# Mutating a nanobody against a DUF493 domain-containing protein

The target was a DUF493 domain-containing protein from a Pseudomonadota bacterium.

Target sequence: MQPPRIEFPADYPVKVVARTRATLRLEVDAVFERHFGPLPADGVSERLSAQGQYTSLTYVPRVEREEQLRALHAELVAMEGVMLVL

Starting nanobody, numbered sequentially: QVQLQESGGGLVQPGGSLRLSCAASGLTDSIEAMGWFRQAPGKEREFVAMILSIGGLMDYADSVKGRFTISRDNGKNTVYLQMDSLKPEDTAVYYCAAIDDDDDSVDPLKAWASWGQGTQVTVSS

Predicted starting complex, target first:
């Protein structure tokens, strides 16, 4: 398996799965804004698990450099309640 | 479908090292992430480490940070877990797992769609 090659800049989907909480969207929005600036309001997809225990948020930031993804990922995986970052 | 085969388990003394391997076969182009979980007797299966296909981004459980390293062999569908400074508490069956790109699940445990059979690691003096 070869890792896929991305040429930057690219609009790169990032999926965050976390335990559901009332502040989750605001907290994750803030992380993405710190790394990429404001994102389009309709550019975030939110889904709940069948019983509402988990929330999946998908953002599509414009990534200029690989280091931006690495820094974003490191902050997201360190957030309380985040289960998976893809 | 993706099939996963672990190897490299065994008996090792505290402070020792082991390297686990996980070879993937089948529809491997669809793999978004590979990782390791472990299950000790009487306990629930727990996350150990993972590596994304894109960018090679890695995540570790707090209990193994600084001691375990996940890596991938470029040009092969094989992921490794280098385990250093092993403790008796690391004794478990270690499972390789994979997330593929048709994962629509919001439940993080269901995202791991493919699993190996497991390899025993025993850390004993």
């Amino acid at each position: 398996m070869q890792p896929p090659r991305i040429e930057f800049p690219a609009d790169y989907p990032v999926k965050v799965v976390a335990r559901t909480r009332a502040t989750l969207r605001l907290e994750v929005d803030a992380v993405f804004e710190r790394h990429f600036g404001p994102l389009p309001a309709d550019g975030v997809s939110e889904r709940l698990s069948a019983q509402g225990q988990y929330t999946s948020l998908t953002y599509v930031p414009r990534v200029e450099r690989e280091e931006q993804l690495r820094a974003l990922h490191a902050e997201l995986v360190a957030m309380e309640g985040v289960m998976l970052v893809l | 479908q993706v099939q996963l085969q672990e190897s490299g388990g065994g008996l090792v003394q505290p402070g020792g090292s082991l390297r686990l391997s996980c070879a993937a076969s089948g529809l491997t182009d669809s793999i978004e992430a590979m990782g390791w979980f472990r299950q000790a007797p009487g306990k629930e299966r727990e996350f150990v480490a993972m590596i994304l296909s894109i960018g090679g981004l890695m995540d570790y459980a707090d209990s193994v940070k600084g001691r375990f390293t996940i890596s991938r062999d470029n040009g092969k569908n094989t992921v490794y877990l280098q385990m250093d400074s092993l403790k008796p508490e690391d004794t478990a069956v270690y499972y390789c797992a994979a997330i593929d790109d048709d994962d629509d699940s919001v439940d993080p445990l269901k995202a791991w769609a493919s699993w190996g059979q497991g390899t025993q690691v025993t850390v004993s003096s």

All structures and binding effects were predicted by computer, not measured.

1. The starting nanobody, as the best design so far, received I99M+V106F in CDR3. I99 had touched target L84 and L86, while V106 lay against target R47, L48, S49, Y54, T55 and S56. Predicted affinity was far lower, and the mutant was discarded. No reliable complex emerged. Phenylalanine may have been too large for valine's closely surrounded site, but either mutation could have been responsible.

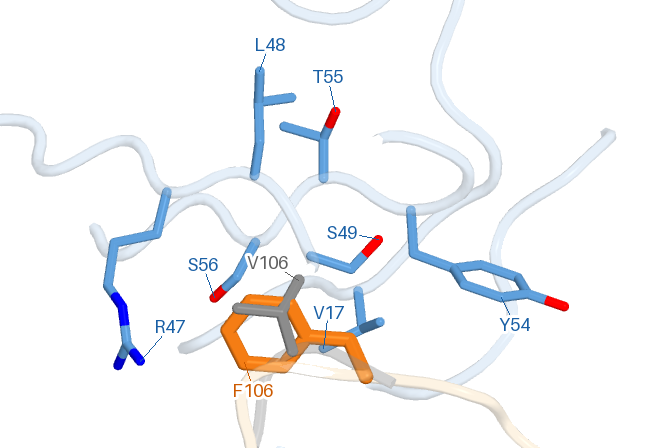
V106F beside target V17, R47, L48, S49, Y54, T55 and S56, with the old side chain gray, the new one orange and target residues blue. The close-ups each come from a single predicted structure, whose polar contacts are dashed; the text goes by what most predictions agree on, which may be fewer bonds.

2. S53L replaced a CDR2 serine that only grazed target P3 and P4. The mutation was predicted to be harmless but brought no gain, so it was not kept. Leucine also merely brushed the prolines, apparently burying little extra surface.

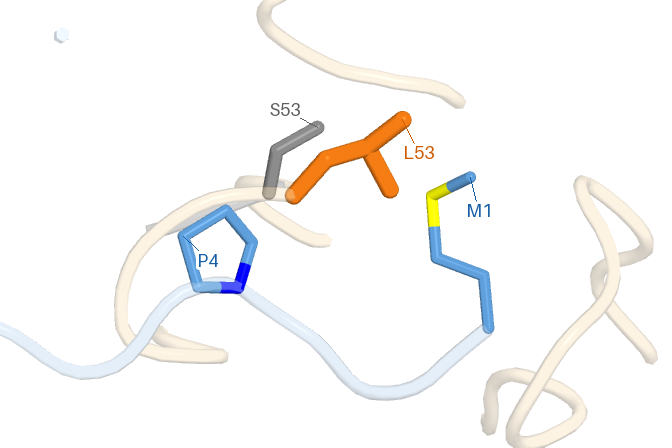
S53L with target M1 and P4.

3. I54Y changed a CDR2 residue resting against target I6 and Y12. Predicted affinity was about the same, and isoleucine stayed. The tyrosine met the same partners, suggesting room for a ring but no reward for one.

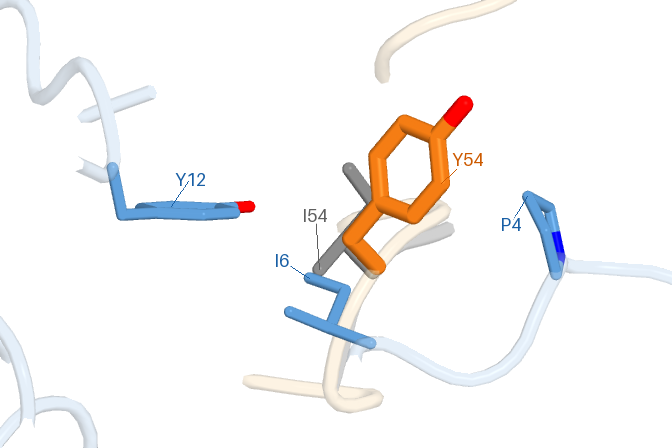
I54Y with target P4, I6 and Y12.

4. D104Y+V106S altered two CDR3 residues: D104, whose backbone hydrogen-bonded to target R47, and V106, which lay along target R47–S49 and Y54–S56. The pair was predicted to impair binding severely. The mutant could not be placed with confidence. Small, polar serine may have filled valine's site poorly, though the tyrosine could also have been at fault.

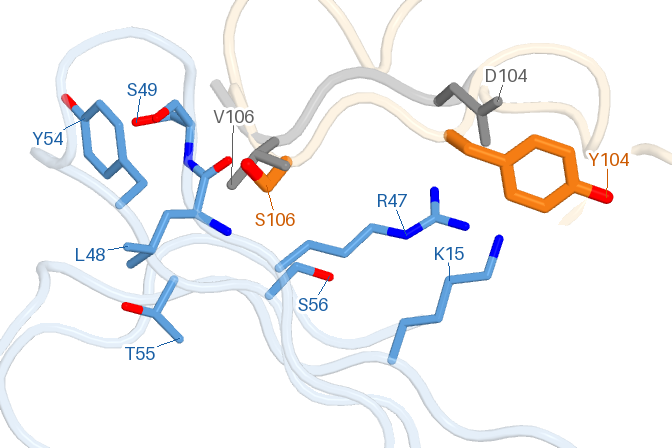
D104Y+V106S with target K15, R47, L48, S49, Y54, T55 and S56.

5. D59Y replaced a CDR2 aspartate in contact with V77 on a target helix. It was predicted to be harmful. Tyrosine touched target H73 instead, while binder D104 lost its hydrogen bond and V106 lost target Y54 and T55. The larger side chain probably disturbed how the nanobody sat.

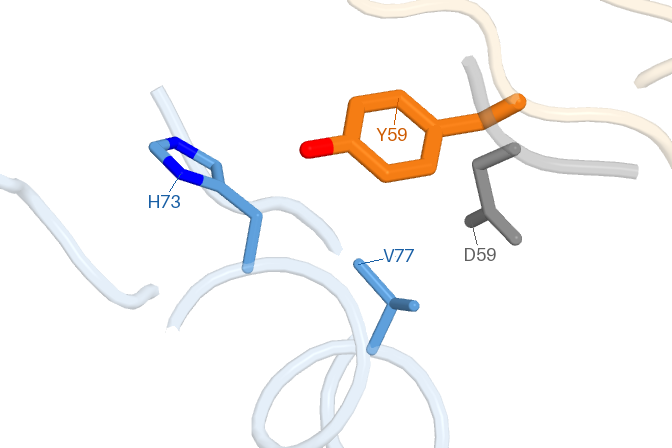
D59Y with target H73 and V77.

6. L52I+D100T combined a change at CDR2's L52, which touched target L86, with one at CDR3's D100, which had no steady partner on the target. Predicted affinity was lower. Isoleucine still reached target L86 and threonine made no lasting contact, so the contacts did not explain the loss.

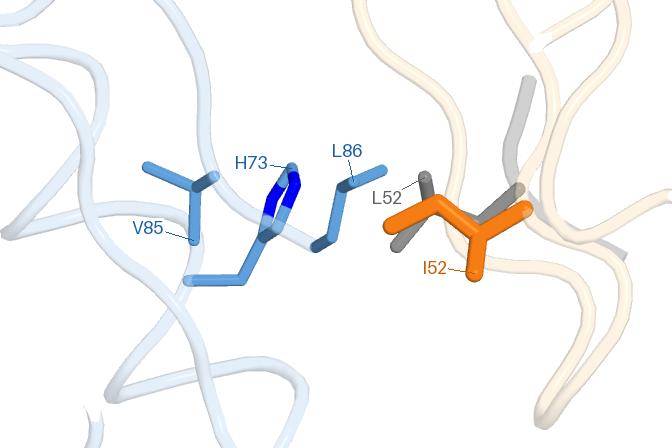
L52I with target H73, V85 and L86.

7. A111T enlarged a CDR3 alanine that just brushed target L84. This was predicted to improve binding, and the mutant became the best design so far. Threonine settled against target L84, probably filling a small gap. Binder M34 and S53 also gained contact with target M1, and the S105 backbone hydrogen-bonded to target K15, although binder D107 lost target Y54.

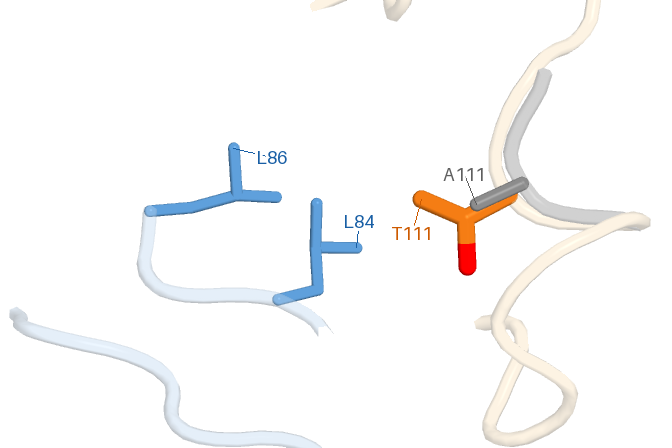
A111T with target L84 and L86.

8. G55N+P108I was made on the A111T design. The backbone of CDR2's G55 had hydrogen-bonded to target R70, and CDR3's P108 had nestled against target V17, Y54 and M83. Predicted affinity was much lower. There was no dependable model of the complex to inspect. Losing proline's rigid ring may have loosened CDR3, but the asparagine was not tested separately.

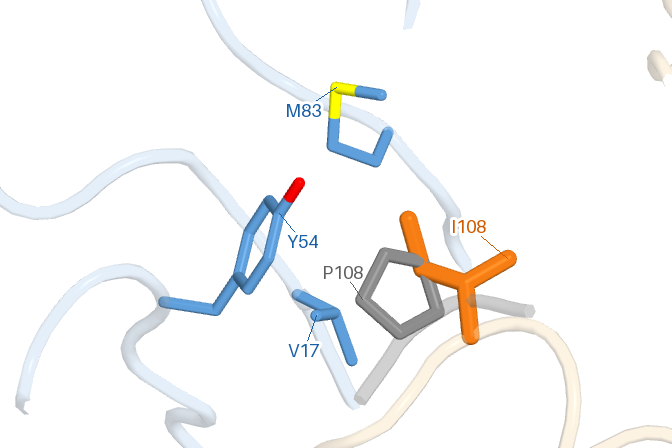
P108I with target V17, Y54 and M83.

9. L52V shortened the leucine that touched target L86. The mutation was predicted to be very harmful. Valine lost that contact and only skimmed target H73 and V85, while binder I31, M34 and S53 all lost target M1. Leucine's reach and shape seemed to matter more than hydrophobicity alone.

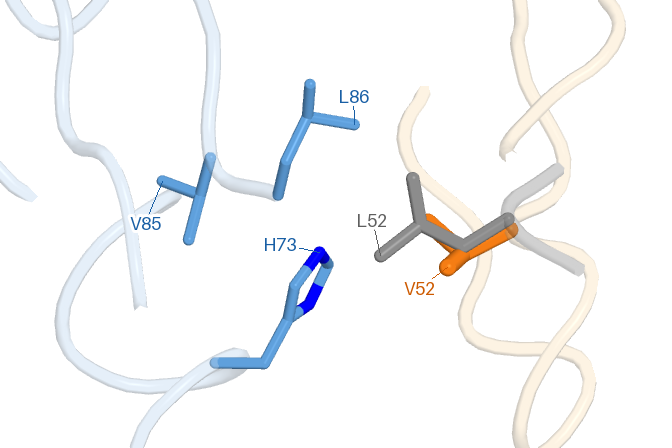
L52V with target H73, V85 and L86.

10. D59E added one methylene to the aspartate beside target V77. It was predicted to impair binding greatly. Glutamate touched target H73 and V77 and hydrogen-bonded to H73 and the V85 backbone, but binder I31, M34 and S53 lost target M1. Accommodating the longer side chain may have cost more than its new bonds returned.

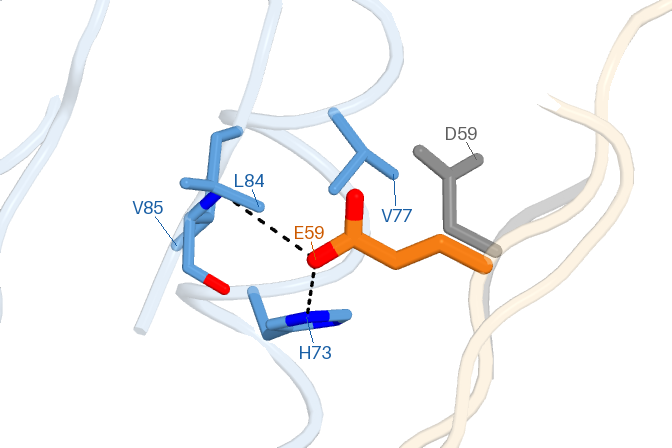
D59E with target H73, V77, L84 and V85.

11. S53R replaced the serine that now touched target M1. The mutation was predicted to be helpful and joined A111T in the best design so far. Arginine lay against target M1, P3 and P4 and hydrogen-bonded to the Q2 backbone. Its long stem and polar tip probably suited this N-terminal stretch, where leucine could offer no side-chain hydrogen bond. The backbones of binder G55 and D73 also gained bonds to target E66 and M1, respectively, while binder N77 lost its hold on M1.

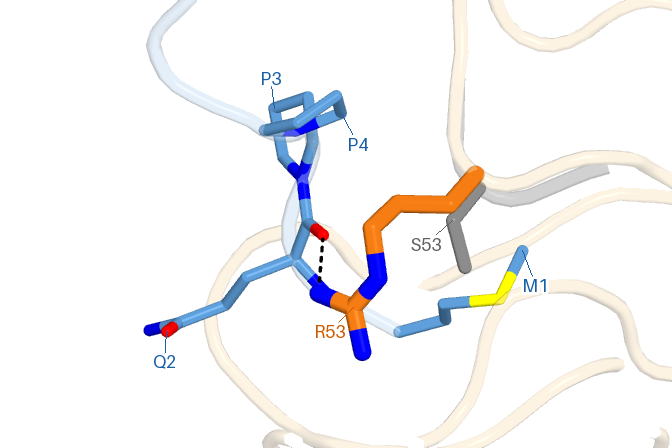
S53R with target M1, Q2, P3 and P4.

12. L52N+G55R changed the leucine against target L86 and the glycine whose backbone bonded to target E66 and R70. For this mutant, predicted affinity was far lower. Asparagine found no steady partner, the new arginine touched target I6 and E66, and binder R53 lost its bond to target Q2. Losing the leucine contact was a plausible cause, given L52V, though G55R may have contributed.

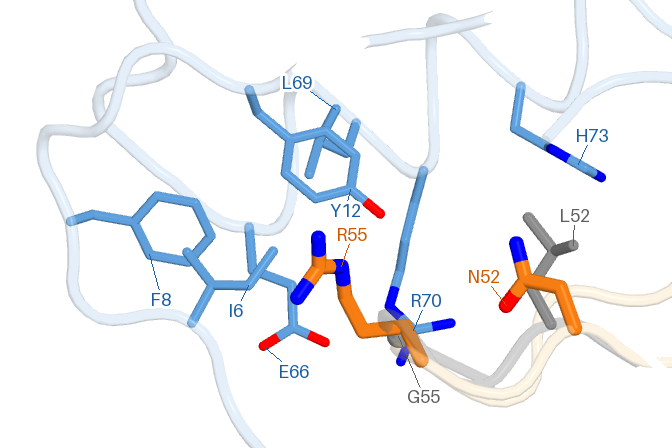
L52N+G55R with target I6, F8, Y12, E66, L69, R70 and H73.

13. I54V trimmed the isoleucine, which by then touched target P4, Y12 and L69. The change was predicted to impair binding. Valine contacted target P4, I6 and Y12 but not L69, and binder R53 lost target P3. Since tyrosine had been tolerated, this hydrophobic patch probably needed at least isoleucine's bulk.

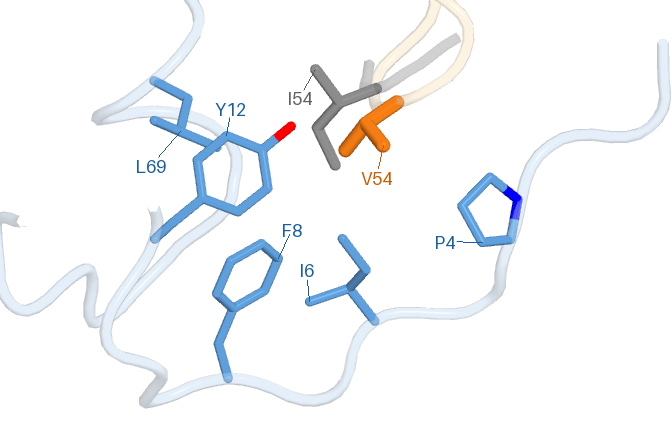
I54V with target P4, I6, F8, Y12 and L69.

14. G55L+T111A replaced the glycine bonded through its backbone to target E66 and R70, and reverted the threonine against target L84. Predicted affinity was higher, making this the best design so far. Leucine lay against target E66, L69 and R70, while alanine again only grazed target L84. Leucine may have covered nonpolar parts of that helix, including the stems of its charged side chains, but the two mutations' contributions were not separated.

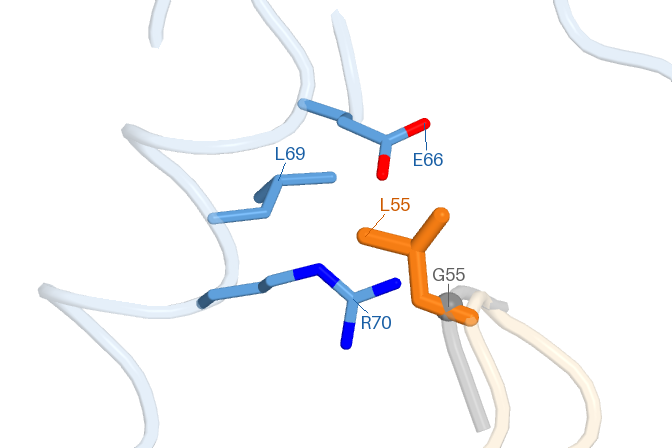
G55L with target E66, L69 and R70.

15. D59Y was tried on this new background, where the aspartate still touched target V77. It was predicted to be strongly harmful. Tyrosine kept that contact, but binder L52 lost target L86 and binder L57 lost target R70. Once more, extra bulk here appeared to displace other parts of the interface.

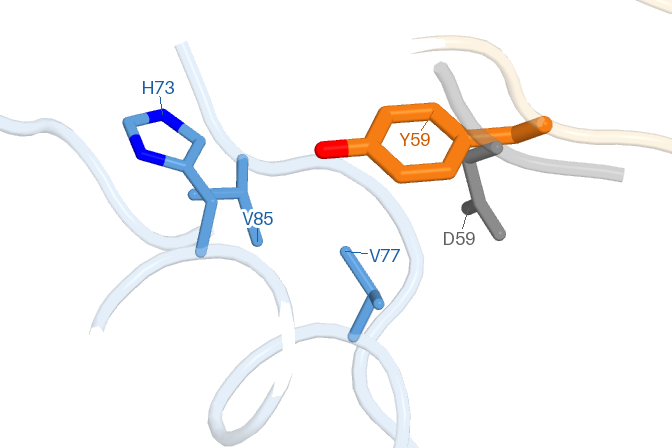
D59Y with target H73, V77 and V85.

16. R53W exchanged the arginine that ran along target M1–P4 and bonded to the Q2 backbone. Predicted affinity was lower. Tryptophan made only glancing contact with target P3. The rigid ring probably could not follow the terminus as a flexible arginine did.

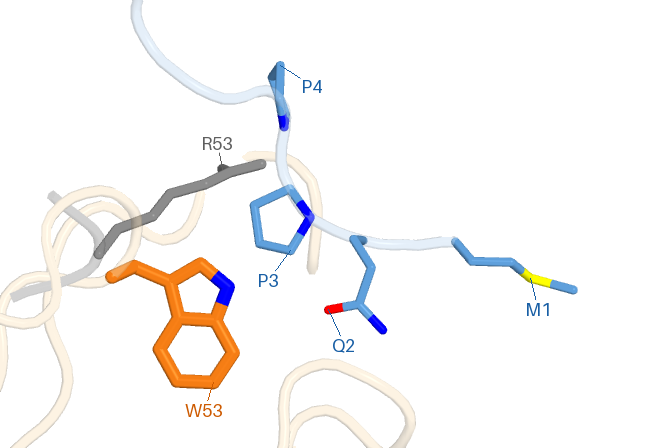
R53W with target M1, Q2, P3 and P4.

17. I54L+I99V altered two isoleucines, the first against target I6 and Y12 and the second against target L84 and L86. Together they were predicted to impair binding markedly. Leucine kept its partners and added target L69, whereas valine retained only target L86. Binder D103 also lost a salt bridge to target K15. Poorer coverage of target L84 may have mattered, although neither mutation was tested alone.

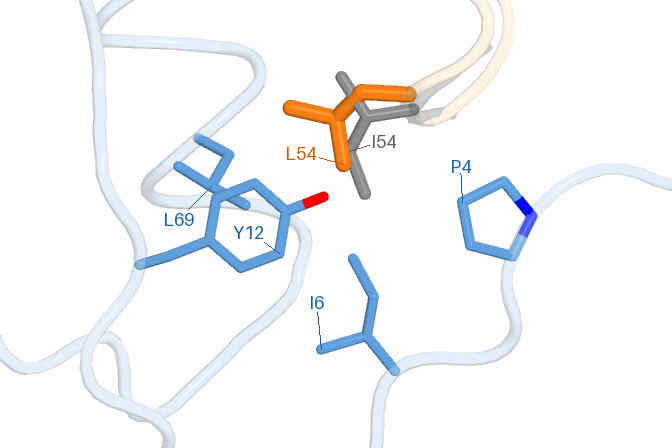
I54L with target P4, I6, Y12 and L69.

18. I51F enlarged a CDR2 residue that made only slight contact with target M1. The mutation was predicted to be very harmful. Phenylalanine had no steady target contact, and so small an interface change did not explain the result. The ring may have crowded the nanobody's own structure.

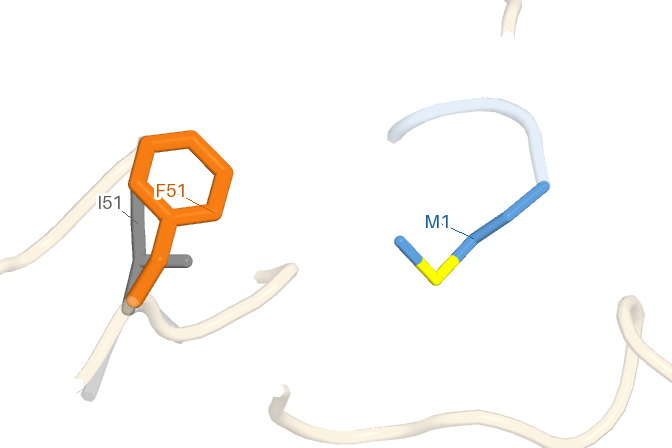
I51F with target M1.

19. L55G+D104Y removed the leucine lying against target E66, L69 and R70 and replaced the aspartate whose backbone bonded to target R47. Predicted affinity was far lower. The nanobody shifted on the target: glycine only skimmed target I6, Y12 and E66, tyrosine had no stable partner, and binder R53 lost target M1 and its bond to Q2. Weakening two separate footholds probably allowed the movement.

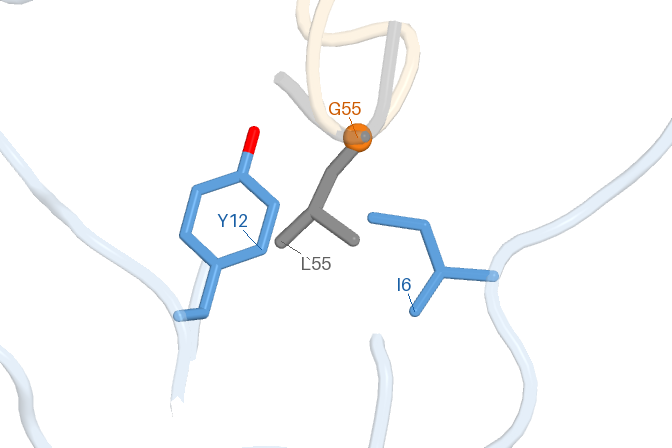
L55G with target I6 and Y12, the previous binder being superimposed on the new pose.

The best design overall was mutant 14, which differed from the start by S53R+G55L. Its predicted affinity was far higher than the starting nanobody's, and its interface was modelled with confidence.

Final sequence: QVQLQESGGGLVQPGGSLRLSCAASGLTDSIEAMGWFRQAPGKEREFVAMILRILGLMDYADSVKGRFTISRDNGKNTVYLQMDSLKPEDTAVYYCAAIDDDDDSVDPLKAWASWGQGTQVTVSS

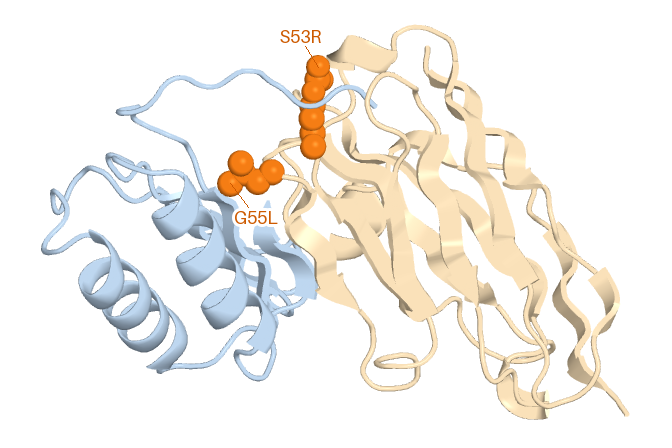
The final complex, with the target pale blue, the binder pale orange and the side chains that differ from the start as orange spheres.

The predictions favored a CDR2 that covered the target's N-terminus and neighboring helix. Binder position 53 did best with arginine, long and able to hydrogen-bond to the target's Q2 backbone. Position 54 suited a sizeable hydrophobic residue, isoleucine or tyrosine, against target I6 and Y12. The best design had leucines at 55 and 57 along the helix, and a short aspartate at 59 beside target V77.

On the target's strands, the favored design placed binder M50, L52 and I99 against the hydrophobic L84 and L86, and threonine at 111 was predicted to help when added alone. Compact, nonpolar V106 and P108 met the surface around target Y54, while binder D103–S105 supplied polar bonds to target K15 and R47. Mutations at binder 99, 104, 106 and 108 fared badly, though only pairs were tested.

The predictions argued against valine at binder 52 or 54, phenylalanine at 51, tryptophan at 53, and longer side chains at 59, even one that formed extra hydrogen bonds.